# Substitutions in a minibinder against a bacterial HTH hxlR-type domain-containing protein

The target was a bacterial HTH hxlR-type domain-containing protein.

Target sequence: MTAPAPHPSPTEPPPTCAVTTTVGVIGGKWKAVAVYHLLGGPRRFSELQRRMPGVTQRILTLQLRELEADGLVHREVYPQVPPKVEYSLTPLGRTLEPIVRAMLAWGETYRQREQDT

Starting minibinder: MSREELLQRLKDLLIDYEQVLNQPIGEVAYMEDGEKKYYSEEEGKKKLKKEIEKIKEAIKKLQ

Backbone model:
Amino acid sequence: MTAPAPHPSPTEPPPTCAVTTTVGVIGGKWKAVAVYHLLGGPRRFSELQRRMPGVTQRILTLQLRELEADGLVHREVYPQVPPKVEYSLTPLGRTLEPIVRAMLAWGETYRQREQDT
Amino acid sequence: MSREELLQRLKDLLIDYEQVLNQPIGEVAYMEDGEKKYYSEEEGKKKLKKEIEKIKEAIKKLQ
Repeated sequence: MTAPAPHPSPTEPPPTCAVTTTVGVIGGKWKAVAVYHLLGGPRRFSELQRRMPGVTQRILTLQLRELEADGLVHREVYPQVPPKVEYSLTPLGRTLEPIVRAMLAWGETYRQREQDT
Repeated sequence: MSREELLQRLKDLLIDYEQVLNQPIGEVAYMEDGEKKYYSEEEGKKKLKKEIEKIKEAIKKLQ
């Protein structure tokens, strides 16, 4: 957009761009990637982690907890022996599909540029 | 199944079971004489710790 305004609003901070809201909710390396891999249906923790090279168990646990707290991911416990726990997208979380697919498409195009140069 | 595939499945089970231990899961169901019964969360996690040790031993033997 433009350089910072010479006079800030006296009673109101600058409006936050809605992209900032989205980044605040699914930003960082792991949350959007987790959402992408949950588009394919419910997954156990290990299945999700295996699709996310480099993420530690501690980090993924925290990301899923935050996604659950934000209402994007559901954690289901099946109380059987042995117990089964699966993560899935909520209806709200599924509305992120076009966003994460666009991120994938852009990333693939960007990666191809690196290979071609 | 190959040794590498079995090893990976055991590692996945270990990860999943450790996640169960570290989070609330409620009562744990089991079958006894065809009847569904429940352990308390504490008892269920105690049994799960024993299963984890068996998985660790199996992984060790395959490596």

All structures and effects on binding were computed rather than measured, and reflect how a structure prediction model judged each interface.

## 1. I25V

I25V left predicted affinity about the same as that of the starting design. This binder loop residue lay against target V77 as either isoleucine or valine, suggesting that the extra methyl group mattered little. The starting design remained the current lead.

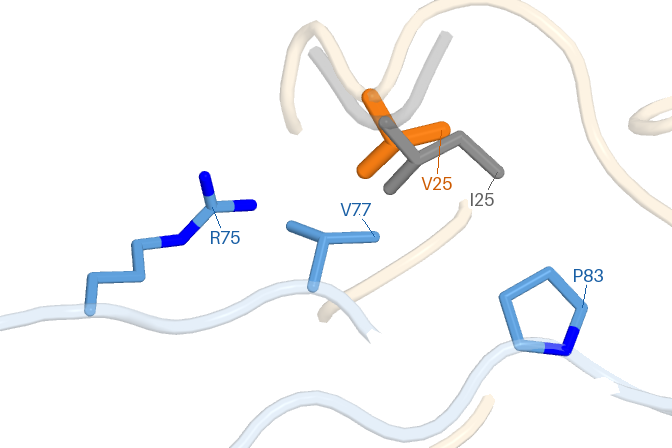
I25V with target R75, V77 and P83, showing the old side chain in gray, the new one in orange and target residues in blue. Throughout, dashed lines are the polar contacts of just the one model drawn; only those that persist from model to model count as bonds in the text.

## 2. Q19V

Q19V gave a better predicted binder and became the current lead. In binder helix 1, Q19 had rested against target F45 and hydrogen-bonded to target Q57 and T61. Valine kept the F45 contact but gave up the hydrogen bonds. A compact nonpolar side chain apparently suited the space beside this aromatic ring better than a flexible amide, which is costly to remove from water.

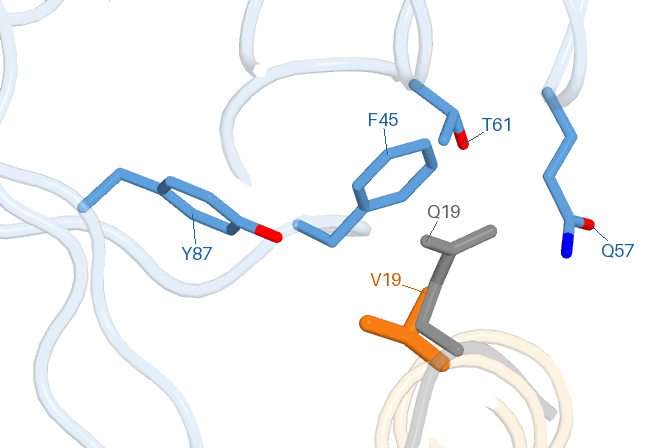
Q19V beside target F45, Q57, T61 and Y87.

## 3. E27F/A29F

Predicted affinity fell with E27F/A29F, and the pair was discarded. Binder loop position 27 only grazed target P79, before and after. In binder strand 1, A29 had lightly brushed target P79, Q80 and V81, whereas F29 pressed against P79 and Q80 and made a backbone hydrogen bond with V81. These closer contacts did not explain the decline, and neither substitution was tested alone.

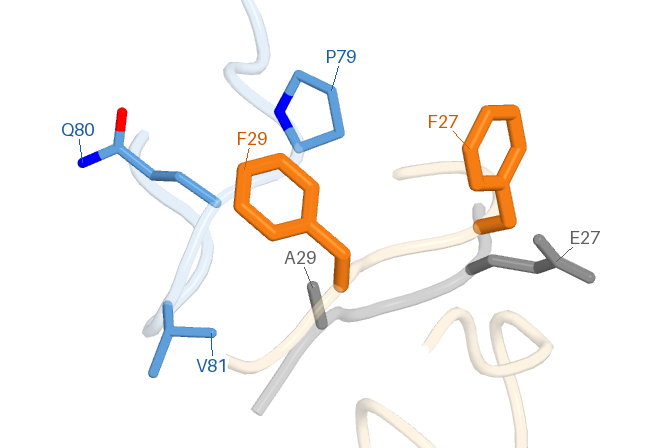
E27F/A29F with target P79, Q80 and V81.

## 4. V20I

V20I raised predicted affinity and was carried forward. Both side chains reached from binder helix 1 to target P83 and V85, so the larger isoleucine probably filled the same hydrophobic patch more completely. Nearby, binder V19 gained contact with target Q57, and hydrogen bonds formed from binder Q23 to target Y87 and from the binder P24 backbone to target R75.

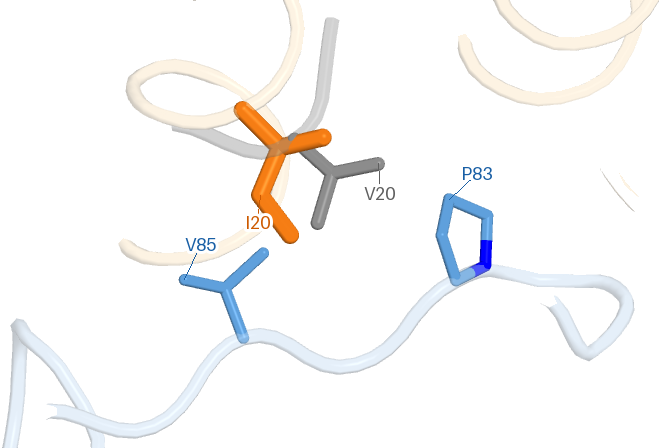
V20I next to target P83 and V85.

## 5. Y39V

The Y39V mutant was predicted to bind about as well as the current lead and was not adopted. Y39, in binder strand 2, had leaned on target V81, while valine made no consistent contact with the target. That tyrosine contact therefore seemed dispensable.

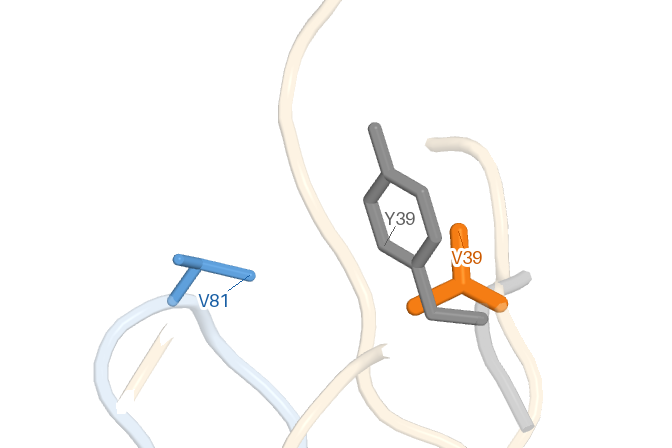
Y39V and target V81.

## 6. Y30F

Y30F was expected to hurt binding and was not kept. In binder strand 1, Y30 had only skimmed target V81. Without its hydroxyl, the ring settled against target P83, while binder I20 lost its own contact with that proline and binder M31 met target V81. The new ring contact may thus have come at the expense of a more useful one.

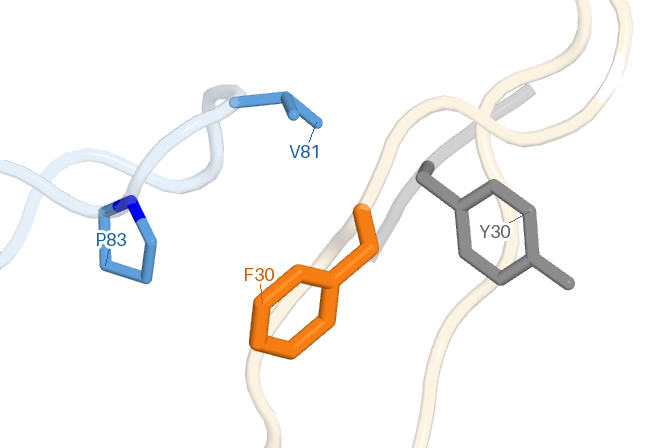
Y30F with target V81 and P83, the old binder superimposed on the new pose.

## 7. M31P

M31P made little difference to predicted affinity, so the current lead stood. M31, in binder strand 1, had no stable contact with the target. Proline reached target V81, and binder V28 gained contact with target P83, but this added packing along the target loop brought no evident benefit.

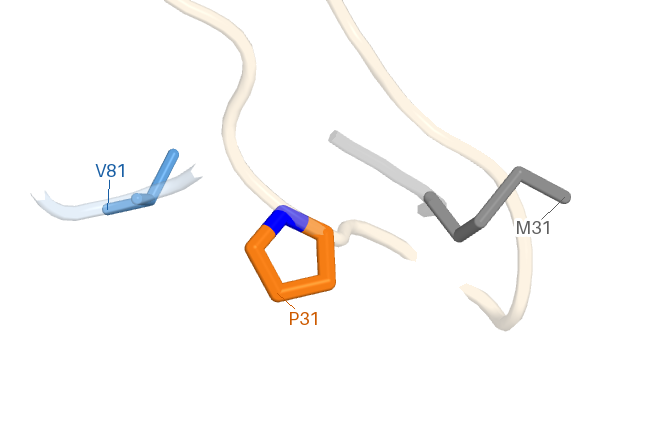
M31P beside target V81.

## 8. N22Q

Predicted affinity was essentially unchanged by N22Q, which was not retained. Neither amide at this position in binder helix 1 engaged the target consistently, in keeping with a neutral result for a slightly longer side chain of the same chemistry.

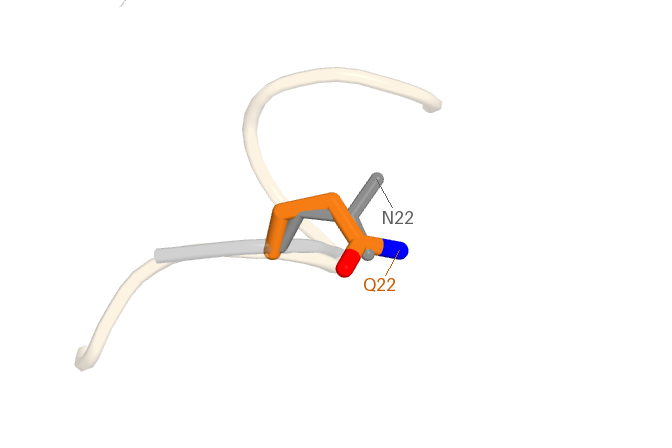
N22Q, with no target residue near enough to be drawn.

## 9. V19R

V19R produced a far poorer predicted binder and was rejected. Binder V19 had contacted target F45 and Q57; arginine kept F45 and hydrogen-bonded to target T61 and Y87. However, binder Q23 lost its contacts with target R75 and Y87, and the binder P24 backbone no longer bonded to R75. The long, charged side chain may have crowded the site and unsettled the adjoining binder loop, outweighing its new hydrogen bonds.

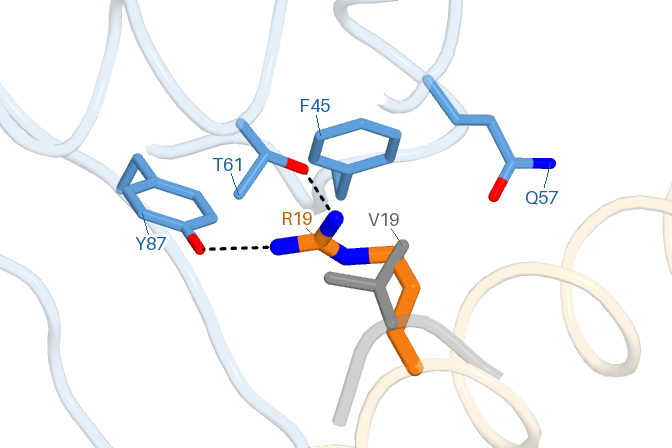
V19R among target F45, Q57, T61 and Y87.

## 10. K47Y/L48F

Predicted affinity rose with K47Y/L48F, and this mutant became the current lead. In binder helix 2, Y47 lay against target V81, which lysine had scarcely reached, and F48 took over the leucine's contact with target P83. Aromatic rings offer broad surfaces to valine and proline, a plausible source of the gain, although the two substitutions were not tested separately.

Contacts also changed along binder helix 1. Q8, Y17 and V19 newly met target R50, P83 and V85, respectively, while binder D16 lost its packing against target R44 and its hydrogen bond to the target S46 backbone.

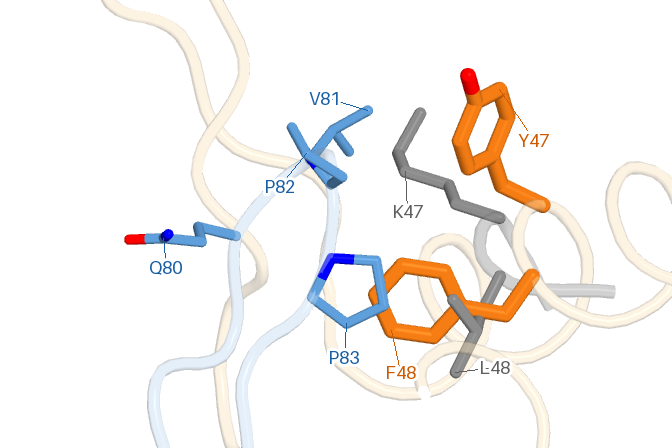
K47Y/L48F with target Q80, V81, P82 and P83.

## 11. Y30F

Y30F, now made in the lead carrying K47Y/L48F, sharply lowered predicted affinity and was again discarded. Binder Y30 had rested on target V81, but F30 only grazed it, and the binder shifted position. Binder Q8, V19 and I20 lost contact with target R50, V85 and V77, respectively. Both Y30F results suggested that the hydroxyl helped to seat the binder, although no hydrogen bond from it to the target was seen.

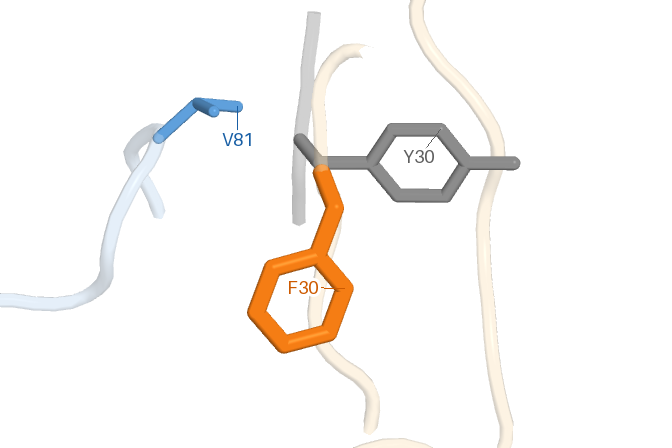
Y30F and target V81, with the old binder overlaid on the new pose.

## 12. I20V

The reversion I20V was a much poorer predicted binder, so isoleucine stayed. Valine still touched target P83 and V85 but no longer reached V77. Binder V19 also parted from target Q57, and binder N22 and Q23 lost hydrogen bonds to target R65. As with mutant 4, the extra methyl group appeared to improve the fit of this whole stretch of the binder.

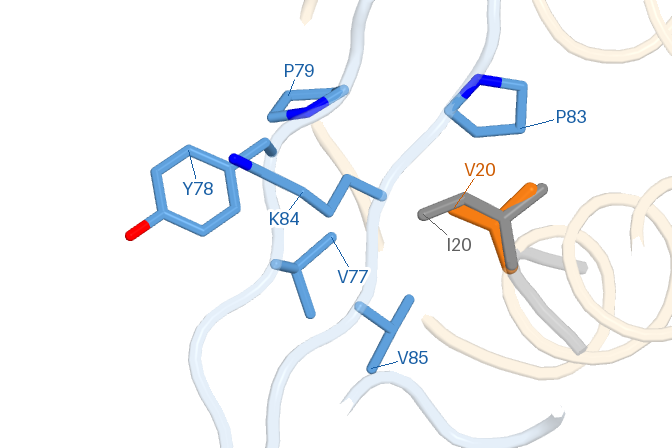
I20V with target V77, Y78, P79, P83, K84 and V85.

## 13. L13K

L13K was expected to help binding and joined the current lead. L13, in binder helix 1, had made only glancing contact with target P82, and lysine had no persistent target partner. Binder I20 also lost its contact with target V77, so the contacts did not account for the gain. Lysine may simply have suited a position at the edge of the interface better than a hydrophobic residue.

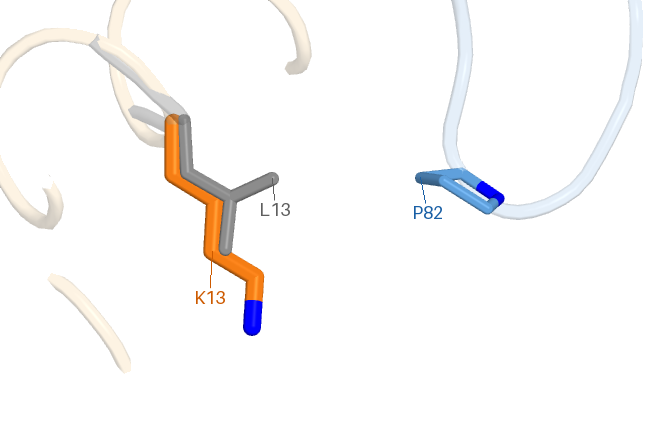
L13K near target P82.

## 14. I20S

Predicted affinity fell steeply with I20S, which was not kept. Binder I20 had covered target P83 and V85, whereas serine hardly reached V85. Binder Y17, E18 and V19 also lost their contacts with target P83, Q57 and V85, respectively. A small polar side chain probably left the hydrophobic patch underfilled, consistent with the preference for isoleucine over valine.

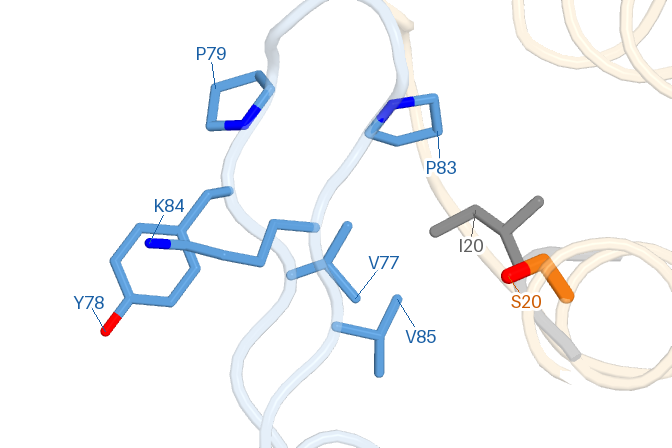
I20S with target V77, Y78, P79, P83, K84 and V85.

## 15. V19F

V19F was expected to hurt binding severely, and valine was retained. Phenylalanine kept the contacts with target F45 and V85, lost Q57 and added T61 and Y87. Around it, binder Y17 left target P82, and binder E18 and N22 lost their hydrogen bonds to target Q57 and R65. Together with the glutamine and arginine results, this suggested that position 19 needed a compact side chain and that hydrophobicity alone was insufficient.

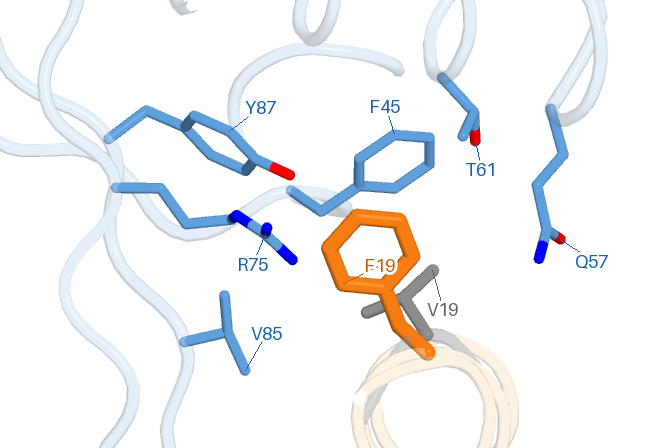
V19F among target F45, Q57, T61, R75, V85 and Y87.

## 16. D16K

The D16K mutant was a far poorer predicted binder and was dropped. In binder helix 1, D16 had formed a salt bridge with target R44 and a hydrogen bond with target S46. The mutant could not be placed reliably on the target, so its contacts were unknown. Charge reversal most likely replaced attraction to R44 with repulsion.

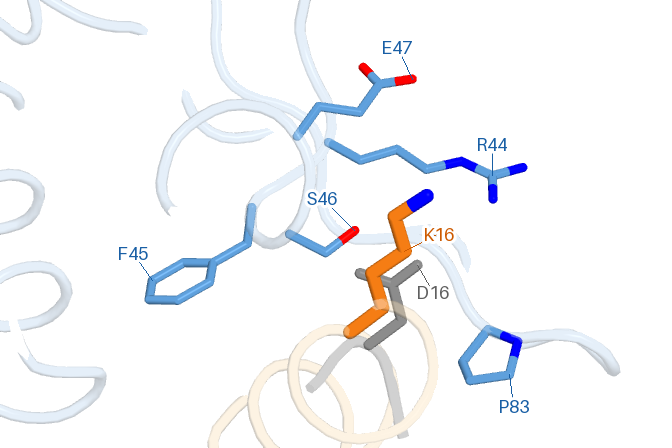
D16K laid onto the earlier design's pose, with target R44, F45, S46, E47 and P83.

## 17. V28L/F48N

V28L/F48N caused a large fall in predicted affinity and was not adopted. In binder strand 1, V28 had contacted target P79 and Q80, while L28 met P79, V81 and P83. In binder helix 2, N48 kept only a trace of the phenylalanine's contact with target P83. The salt bridge between binder D16 and target R44 also disappeared. Removing aromatic cover from P83 was a plausible cause, but the effect of V28L could not be separated from it.

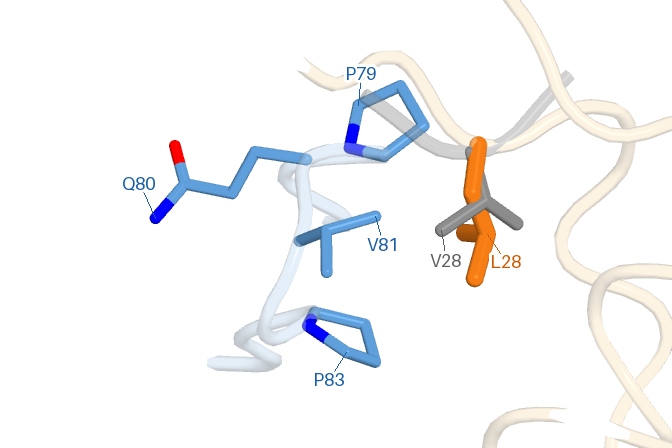
V28L with target P79, Q80, V81 and P83.

## 18. I15W/E18R

I15W/E18R gave a much poorer predicted binder, leaving the current lead in place. In binder helix 1, I15 had lain against target F45 and S46; tryptophan kept F45 but exchanged S46 for Q57. Binder E18 had hydrogen-bonded to target Q57, whereas arginine found no lasting partner. Binder D16 also lost its hydrogen bond to target S46, and binder V19 separated from target F45. The bulky indole, the charge reversal or both may have disturbed the seating of the helix.

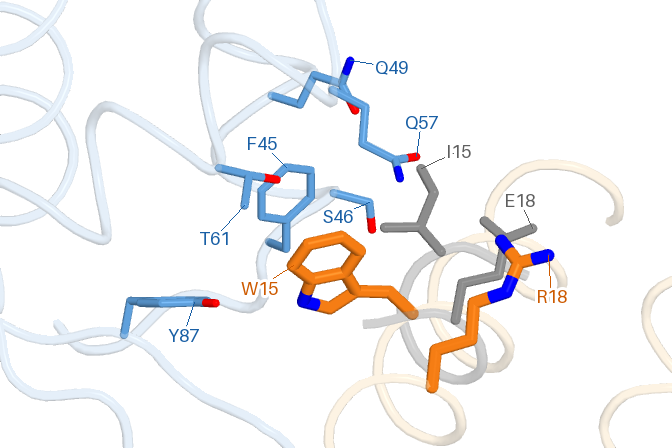
I15W/E18R with target F45, S46, Q49, Q57, T61 and Y87.

## Final design and target preferences

The best design was mutant 13, which carried L13K/Q19V/V20I/K47Y/L48F. It was a far better predicted binder than the starting design, and its interface was modelled with confidence.

Final sequence: MSREELLQRLKDKLIDYEVILNQPIGEVAYMEDGEKKYYSEEEGKKYFKKEIEKIKEAIKKLQ

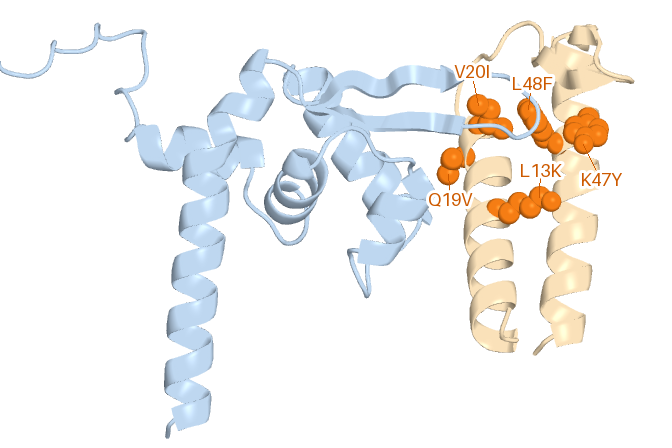
The whole final complex, with the target in pale blue, the binder in pale orange and side chains that differ from the start as orange spheres.

Binder helix 1 carried much of the interface. At its hydrophobic center, the predictions favored a compact valine at position 19 against target F45, Q57 and V85, and a fuller isoleucine at position 20 over target P83 and V85, with binder I15 also resting on target F45. They favored keeping acidic D16 opposite target R44 and S46. Binder D12 formed a further salt bridge with target R50, though it was never varied, and binder E18 hydrogen-bonded to target Q57.

Along the target loop from P79 to P83, binder A29 supplied backbone hydrogen bonds. Here the predictions favored tyrosine at binder position 30 and the aromatic pair Y47 and F48 over target V81 and P83. At binder position 13, just off the interface, they preferred lysine to leucine.

The predictions argued against long or bulky residues at binder position 19, smaller residues at 20, lysine at 16 and removal of the Y30 hydroxyl. E27F/A29F, V28L/F48N and I15W/E18R were disfavored as pairs. Extra contacts at a substituted position did not by themselves raise predicted affinity, and they often came with losses at neighboring residues.